Shaping a minibinder to a glycine-rich loop of a cupin protein

An isoleucine followed by three consecutive glycines marked this site on a cupin type-2 domain-containing protein from Pseudomonadota. The isoleucine offered a nonpolar knob, while the glycines, lacking side chains, left their backbone open to approach. The starting design was a 64-residue minibinder with two helices joined by a loop. All structures and binding effects here were predictions rather than measurements, and they may be mistaken.

Target sequence: MENQHTKFCLSCSRDAEFKPDQGKRAWLTVRDLGLNKATNGRYEAWISRANAIGGGTGRHYHNYDFQIMYVIKGWLKIYHDGKGEVIMEAGDFAYHPKGHIHEIIEYSEDIELFEACSPAGRHAIDV

Starting binder sequence: LKELREKLEKEHKAWVTRMRKEFRKLRKKNGHKETEEVEKKEEIVAKQYQKFKAAFAEIEALEQ

Here is the predicted structure of the unmutated complex.
């Protein structure tokens, strides 16, 4: 695969568009931050807001090399395999290693969640 | 108009509380898997939620 230089990208909140998440997550809207395109699939980052309550994910993991989460606003209740249910509040950070089983269970209506992963793709593997 | 907003807020809060309880039960029943049954519930609830958002937006517009 040819090495390509990554490009500068800027996503201003004043111009942000939140769109329904493609596929199965009707409860979530997503603001793409442009990182996937700027890095030709090396990295991806996005901000999530609730589009409904009662959503969530089943228990799953990812084959990412790297995944991080940071709560901008509100709260998020998440199950972590081996640790149980925890609540992340605004300002809280989590790193998920490859294969880490987790589940988003509940969230506040005003949730804003920043996430990034490598490589891009946002694939989940249900367990 | 103030009274109408307060009534809607109370109804919304009660509905949210009830739906969260229903989802916790449903997910446990489904072994914490994203089954068709769970997905169908998510769609129904999403539509109900949008109706609340529309009602709040209508009141907000009238308050301006």
């Amino acid at each position: 695969m040819e090495n390509q230089h990554t490009k500068f990208c800027l996503s201003c909140s004043r111009d942000a568009e939140f769109k329904p998440d493609q596929g199965k997550r009707a409860w979530l809207t997503v603001r793409d931050l442009g990182l996937n395109k700027a890095t030709n699939g090396r990295y991806e980052a996005w901000i999530s807001r609730a589009n409904a309550i009662g959503g969530g994910t089943g228990r799953h993991y990812h084959n990412y090399d790297f995944q991080i989460m940071y709560v901008i606003k509100g709260w998020l209740k998440i199950y972590h395999d081996g640790k149980g249910e925890v609540i992340m509040e605004a300002g809280d950070f989590a790193y998920h290693p490859k294969g880490h089983i987790h589940e988003i269970i509940e969230y506040s209506e005003d949730i804003e969640l920043f996430e990034a992963c490598s490589p891009a793709g946002r694939h989940a593997i249900d367990v | 108009l103030k009274e109408l907003r307060e009534k809607l807020e109370k109804e919304h809060k009660a509905w949210v509380t009830r739906m969260r309880k229903e989802f916790r039960k449903l997910r446990k029943k489904n072994g914490h898997k994203e089954t068709e049954e769970v997905e169908k519930k998510e769609e129904i609830v999403a539509k109900q939620y949008q109706k609340f958002k529309a009602a709040f937006a209508e009141i907000e517009a009238l308050e301006q």

At the start, the binder's Trp15, Val16, Met19, Val45 and Tyr49 gathered around the target's Ile53, and its Arg27 reached the glycines. Each candidate was compared with the parent sequence, meaning the best design up to that point. All substitutions were in the binder.

The first candidate, K7A, was predicted to be severely damaging. Lys7, in the first helix, had made no lasting contact with the target, yet with alanine there the binder could not be placed reliably. The contacts did not explain this.

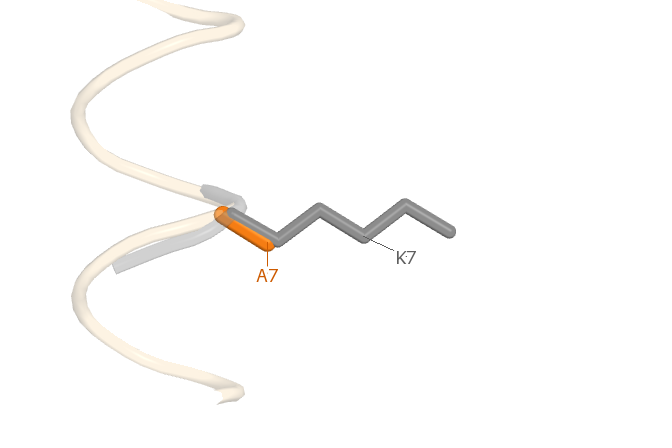
K7A is overlaid on the parent's pose, with the old side chain gray, the new one orange, and no target residue (blue in the close-ups) near enough to draw. These views use one predicted model apiece and draw its polar contacts as dashes; the discussion ignores those that don't recur across predictions.

Combining R27K, K33E, E39Q and A46I was also predicted to be very damaging, and yielded no dependable model of the complex. The binder's Arg27 had hydrogen-bonded to the backbone of the target's Gly54 and Gly55. Its Lys33 and Ala46 had only grazed the target's Val127 and Ala52, and its Glu39 had no regular partner. Lysine offers fewer hydrogen-bond donors than arginine, making position 27 a suspect, but the four substitutions could not be separated.

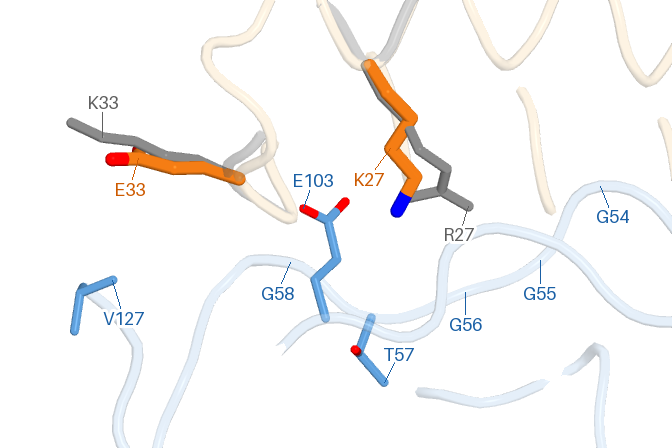
R27K and K33E are overlaid on the parent's pose near target residues Gly54 to Gly58, Glu103 and Val127.

For E42F with V45I, both in the second helix, the prediction was strongly damaging. The binder's Glu42 had rested against the target's Gly55, and its Val45 against Ile53. The candidate found no convincing position, perhaps because one or both larger side chains crowded the target loop.

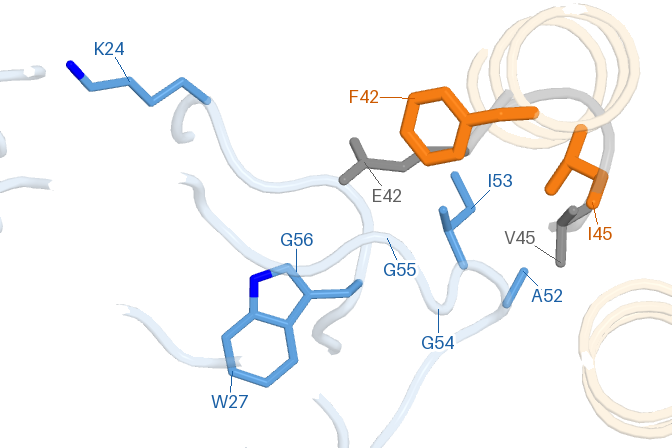
E42F and V45I are shown with the target's Lys24, Trp27 and Ala52 to Gly56.

R27N, on its own, was predicted to be severely damaging. Arginine had reached from the first helix to the backbone of the target's Gly54 and Gly55, and with asparagine the binding mode became uncertain. Asparagine can donate hydrogen bonds too, so the likely deficit was arginine's length, its positive charge, or both.

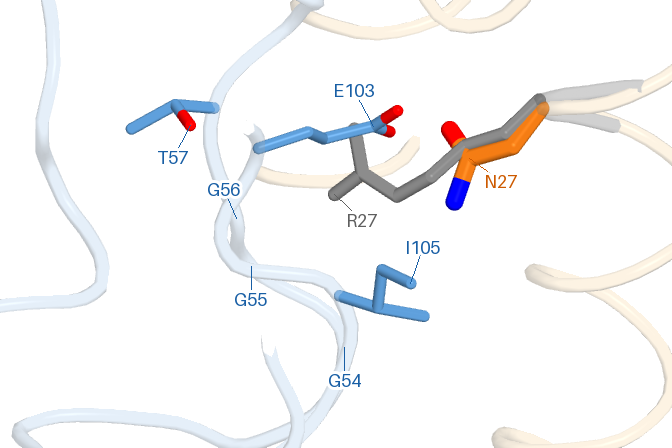
R27N is overlaid on the parent's pose beside the target's Gly54 to Thr57, Glu103 and Ile105.

Pairing E34K with Q50F was predicted to be highly advantageous. In the binder's loop, Glu34 had hydrogen-bonded to the backbone of the target's Gly58; lysine bonded to that of Gly56 instead and lay along the target's Lys24 and Thr57. In the second helix, Phe50 replaced glutamine's hydrogen bonds to the target's Asn51 with packing against the same residue. The binder's Arg20 also met the target's Glu106, although its Arg24 lost a salt bridge to Glu85 and its His32 let go of Glu103. Broader surface contact may have outweighed the lost polar bonds, but neither substitution could be credited alone. This candidate became the parent sequence.

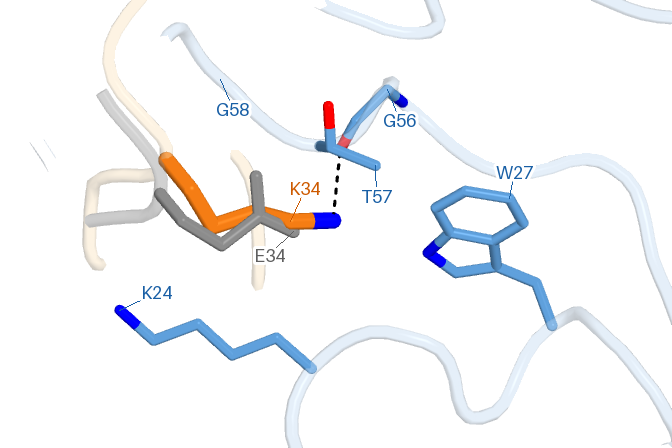
E34K is shown with the target's Lys24, Trp27 and Gly56 to Gly58.

V38I was predicted to be tolerated, leaving the design about level. Valine in the second helix had just brushed the target's Gly55, and the longer isoleucine settled against it. The closer fit brought no evident benefit and was not kept.

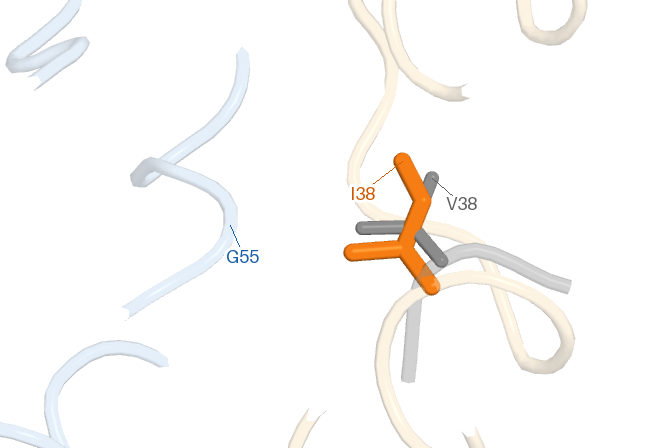
V38I is shown beside the target's Gly55.

Introducing R27F and E42F together was predicted to be very damaging. In the parent sequence, Arg27 bonded to the backbone of the target's Gly55 and Ile105 and formed a salt bridge with Glu106, while Glu42 bonded to the target's Trp27 and Gly55 backbone. No trustworthy complex emerged with the phenylalanines, plausibly because their rings could replace none of these polar links.

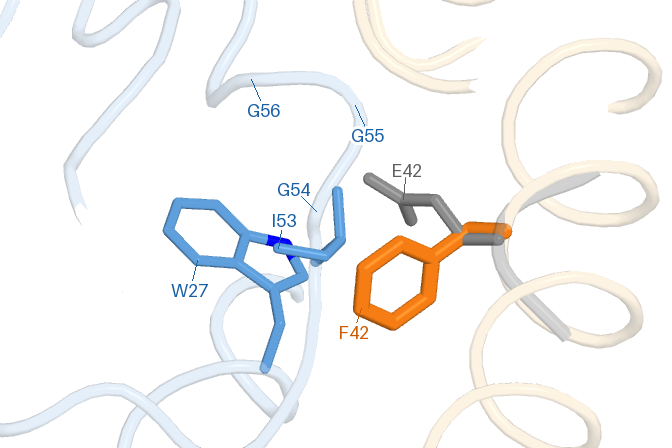
E42F is overlaid on the parent's pose near the target's Trp27 and Ile53 to Gly56.

E39Q alone was predicted to be neutral. Neither side chain at this second-helix position engaged the target consistently, so its charge seemed to matter little. The binder's His32 regained a hydrogen bond to the target's Glu103, but the parent sequence stayed.

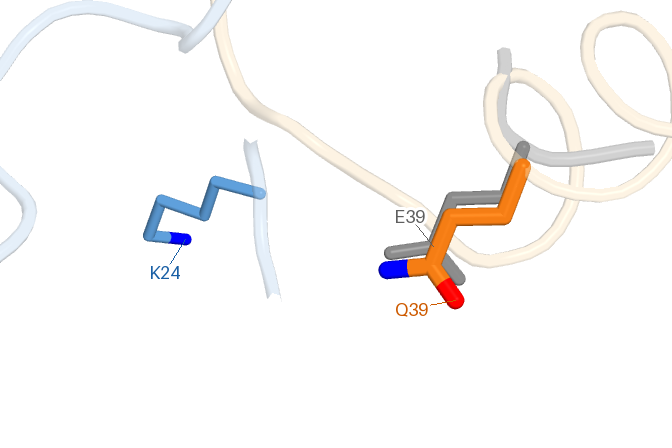
E39Q is shown with the target's Lys24.

With Y49E, the predicted effect was heavily damaging. The binder's tyrosine had spanned the target's Asn51, Ala52, Ile53 and Glu109, hydrogen-bonding to the last. Glutamate kept only the Ala52 contact and set a negative charge beside Glu109. The binder's His12 also lost Glu109 and its Phe50 lost Asn51, though its Lys53 gained a bond to the Asn51 backbone. Lost aromatic coverage and charge repulsion probably both contributed.

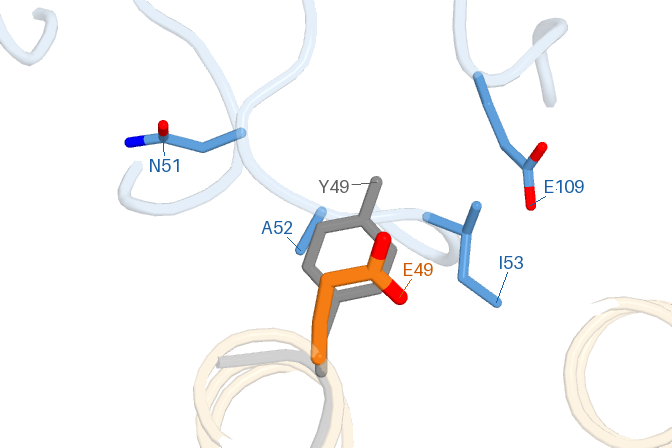
Y49E is shown with the target's Asn51, Ala52, Ile53 and Glu109.

R27Y with E42R was predicted to be damaging. The binder's Tyr27 bonded to the backbone of the target's Gly55 and Gly56 and lay against the loop, but gave up arginine's links to Ile105 and Glu106. Arg42 leaned on the target's Trp27 and Gly54 without glutamate's hydrogen bonds, and the binder's Lys34 left Gly56 and Thr57. The binder's Arg24 picked up the target's Glu85 and Ile105, but the new contacts apparently did not repay the losses.

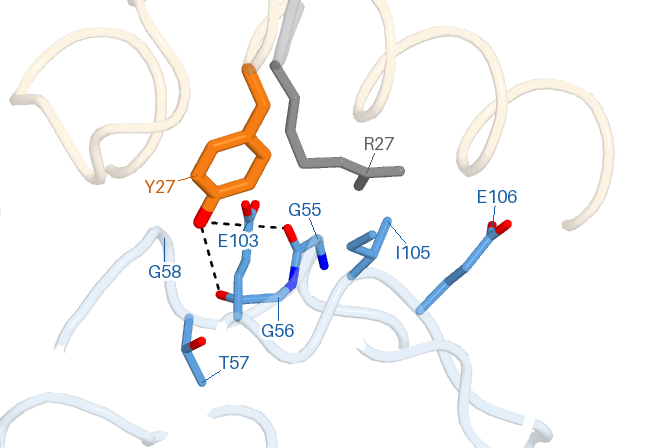
R27Y is shown with the target's Gly55 to Gly58, Glu103, Ile105 and Glu106.

The candidate carrying E39A and F50T was predicted to be strongly damaging. Position 39 remained out of contact, whereas the small threonine lost phenylalanine's hold on the target's Asn51. The binder's Arg27 also lost its bond to the Gly55 backbone. Since glutamine had been tolerated at 39, the missing ring seemed the likelier cause, though it was not tested alone.

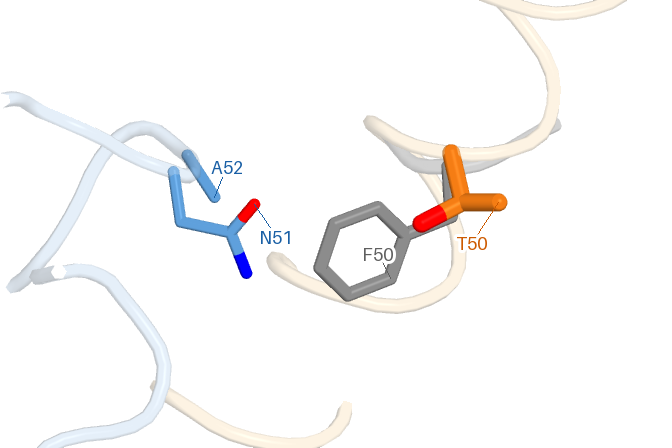
F50T is shown with the target's Asn51 and Ala52.

E42Q was predicted to be advantageous. Glutamate had bonded to the target's Trp27 and Gly55 backbone, while glutamine bonded to the backbone of Gly54 and Gly56. An amide is about the size of a carboxylate but can donate hydrogen bonds as well as accept them, which may suit exposed backbone. The binder's His32 engaged the target's Glu103 more fully, and its Lys34 moved from Gly56 and Thr57 to Asp126. Gln42 entered the parent sequence.

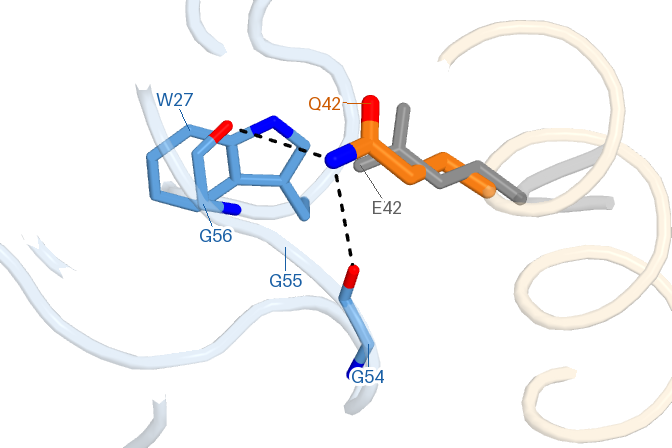
E42Q is shown with the target's Trp27 and Gly54 to Gly56.

Together, R24K, Q42R, Y49E and F50Y were predicted to be severely damaging. The binder's Lys24 lost arginine's salt bridge to the target's Glu106, and its Tyr50 did not keep the Asn51 contact, so a ring alone was no guarantee there. Arg42 still bonded to the glycine backbone. Glu49 again held only the target's Ala52, and the binder's His12 again lost Glu109. Y49E had done great harm by itself and may have accounted for much of this result.

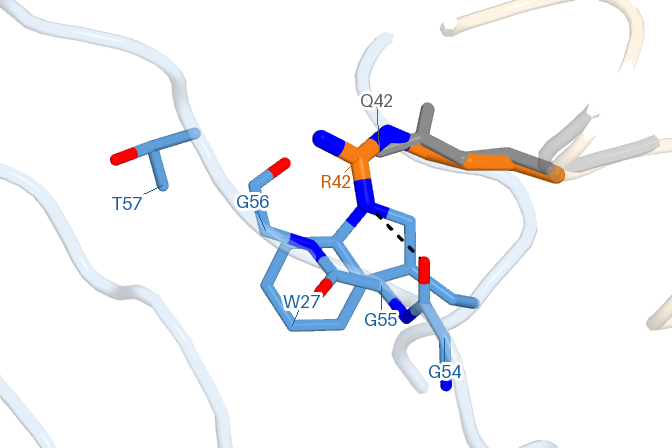
Q42R is shown with the target's Trp27 and Gly54 to Thr57.

A very damaging effect was predicted for F23V, R24Q, R27K and F50L in combination. The original side chains had contacted, respectively, the target's Gly54, its Glu106, its glycine loop and Ile105, and its Asn51. The candidate could not be positioned with any assurance. This fitted the earlier trouble with replacing Arg27, without singling it out.

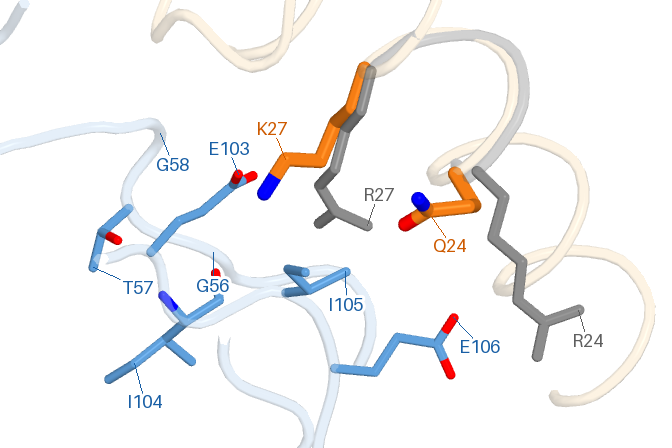
R27K and R24Q are overlaid on the parent's pose near the target's Gly56 to Gly58 and Glu103 to Glu106.

E6K, K7A, H12K and F23M, all in the first helix, were jointly predicted to be advantageous. The binder's Lys12 turned histidine's hydrogen bond with the target's Glu109 into a salt bridge, while Met23 touched Gly54 more lightly than phenylalanine had. Positions 6 and 7 stayed clear of the target. The binder's Phe50 added Ala52 and its Lys53 bonded to the Asn51 backbone, though Gln42 lost its bond to Gly54. The new charge pair was a plausible but unproven source of the gain. K7A had been very damaging alone in the starting design, so its effect either depended on context or was unreliably predicted. All four passed into the parent sequence.

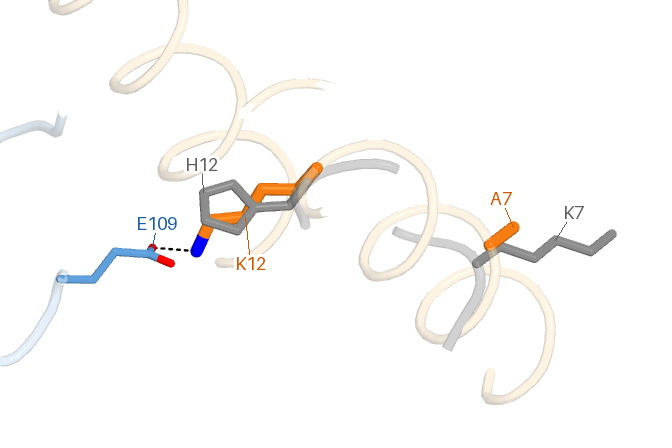
H12K and K7A are shown with the target's Glu109.

The set V16A, K34Y, A46M and K53F was predicted to be heavily damaging. The binder's Ala16 scarcely reached the target's Ile53, which valine had helped cover. Tyr34 traded a salt bridge with the target's Asp126 for contact with Lys24 and Thr57, and Phe53 lost lysine's hydrogen bonds to Asn51. Met46 fitted more closely against the target's Ala52, but that apparently could not offset the losses.

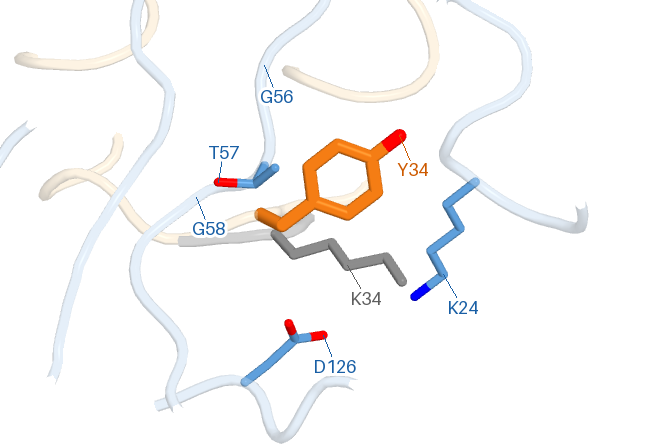
K34Y is shown with the target's Lys24, Gly56 to Gly58 and Asp126.

K33I was predicted to be tolerated, with little overall change. Lysine in the binder's loop had hydrogen-bonded to the backbone of the target's terminal Val127, which isoleucine merely skimmed. That peripheral bond appeared dispensable, but the substitution offered no gain and was not adopted.

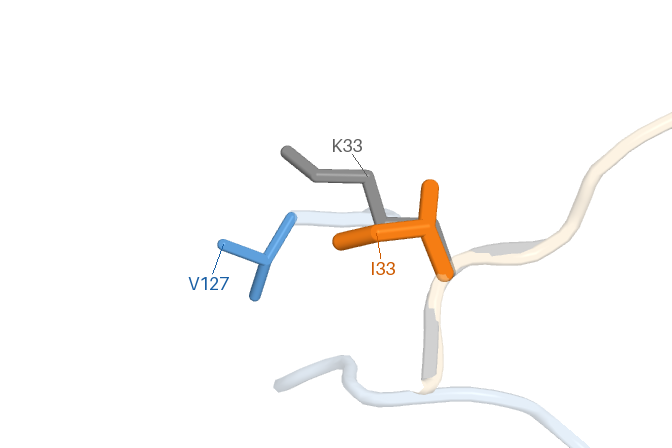
K33I is shown beside the target's Val127.

The best design therefore carried E6K, K7A, H12K, F23M, E34K, E42Q and Q50F. It was predicted to be far better than the starting design, with a confidently modelled interface.

Final binder sequence: LKELRKALEKEKKAWVTRMRKEMRKLRKKNGHKKTEEVEKKQEIVAKQYFKFKAAFAEIEALEQ

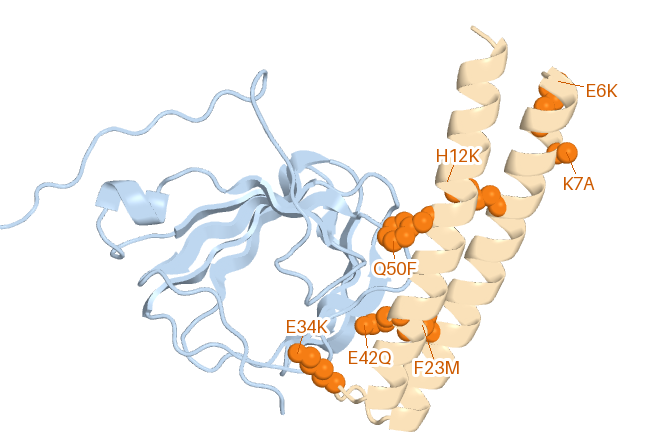
The whole final complex is shown with the target pale blue, the binder pale orange, and side chains that differ from the start as orange spheres.

The predictions favored a binder that covered the target's Ile53 with nonpolar side chains, here Trp15, Val16, Val45 and Tyr49, and met the glycine backbone with hydrogen-bond donors, here Arg27 and Gln42. The clearest evidence from single substitutions was for arginine at 27, glutamine at 42 and tyrosine at 49. The best design also laid Phe50 and Lys53 against the target's Asn51, Arg20 against Trp75, and His32 against Arg59 and Glu103. Its positive Lys12, Arg24 and Lys34 faced the target's acidic Glu109, Glu106 and Asp126, although these were never varied singly. Binder positions 33, 38 and 39 allowed some freedom. The predictions argued against replacing Arg27 or putting an acid near the target's Glu109 and, less certainly, against phenylalanine or arginine at 42 and smaller side chains at 16 and 50.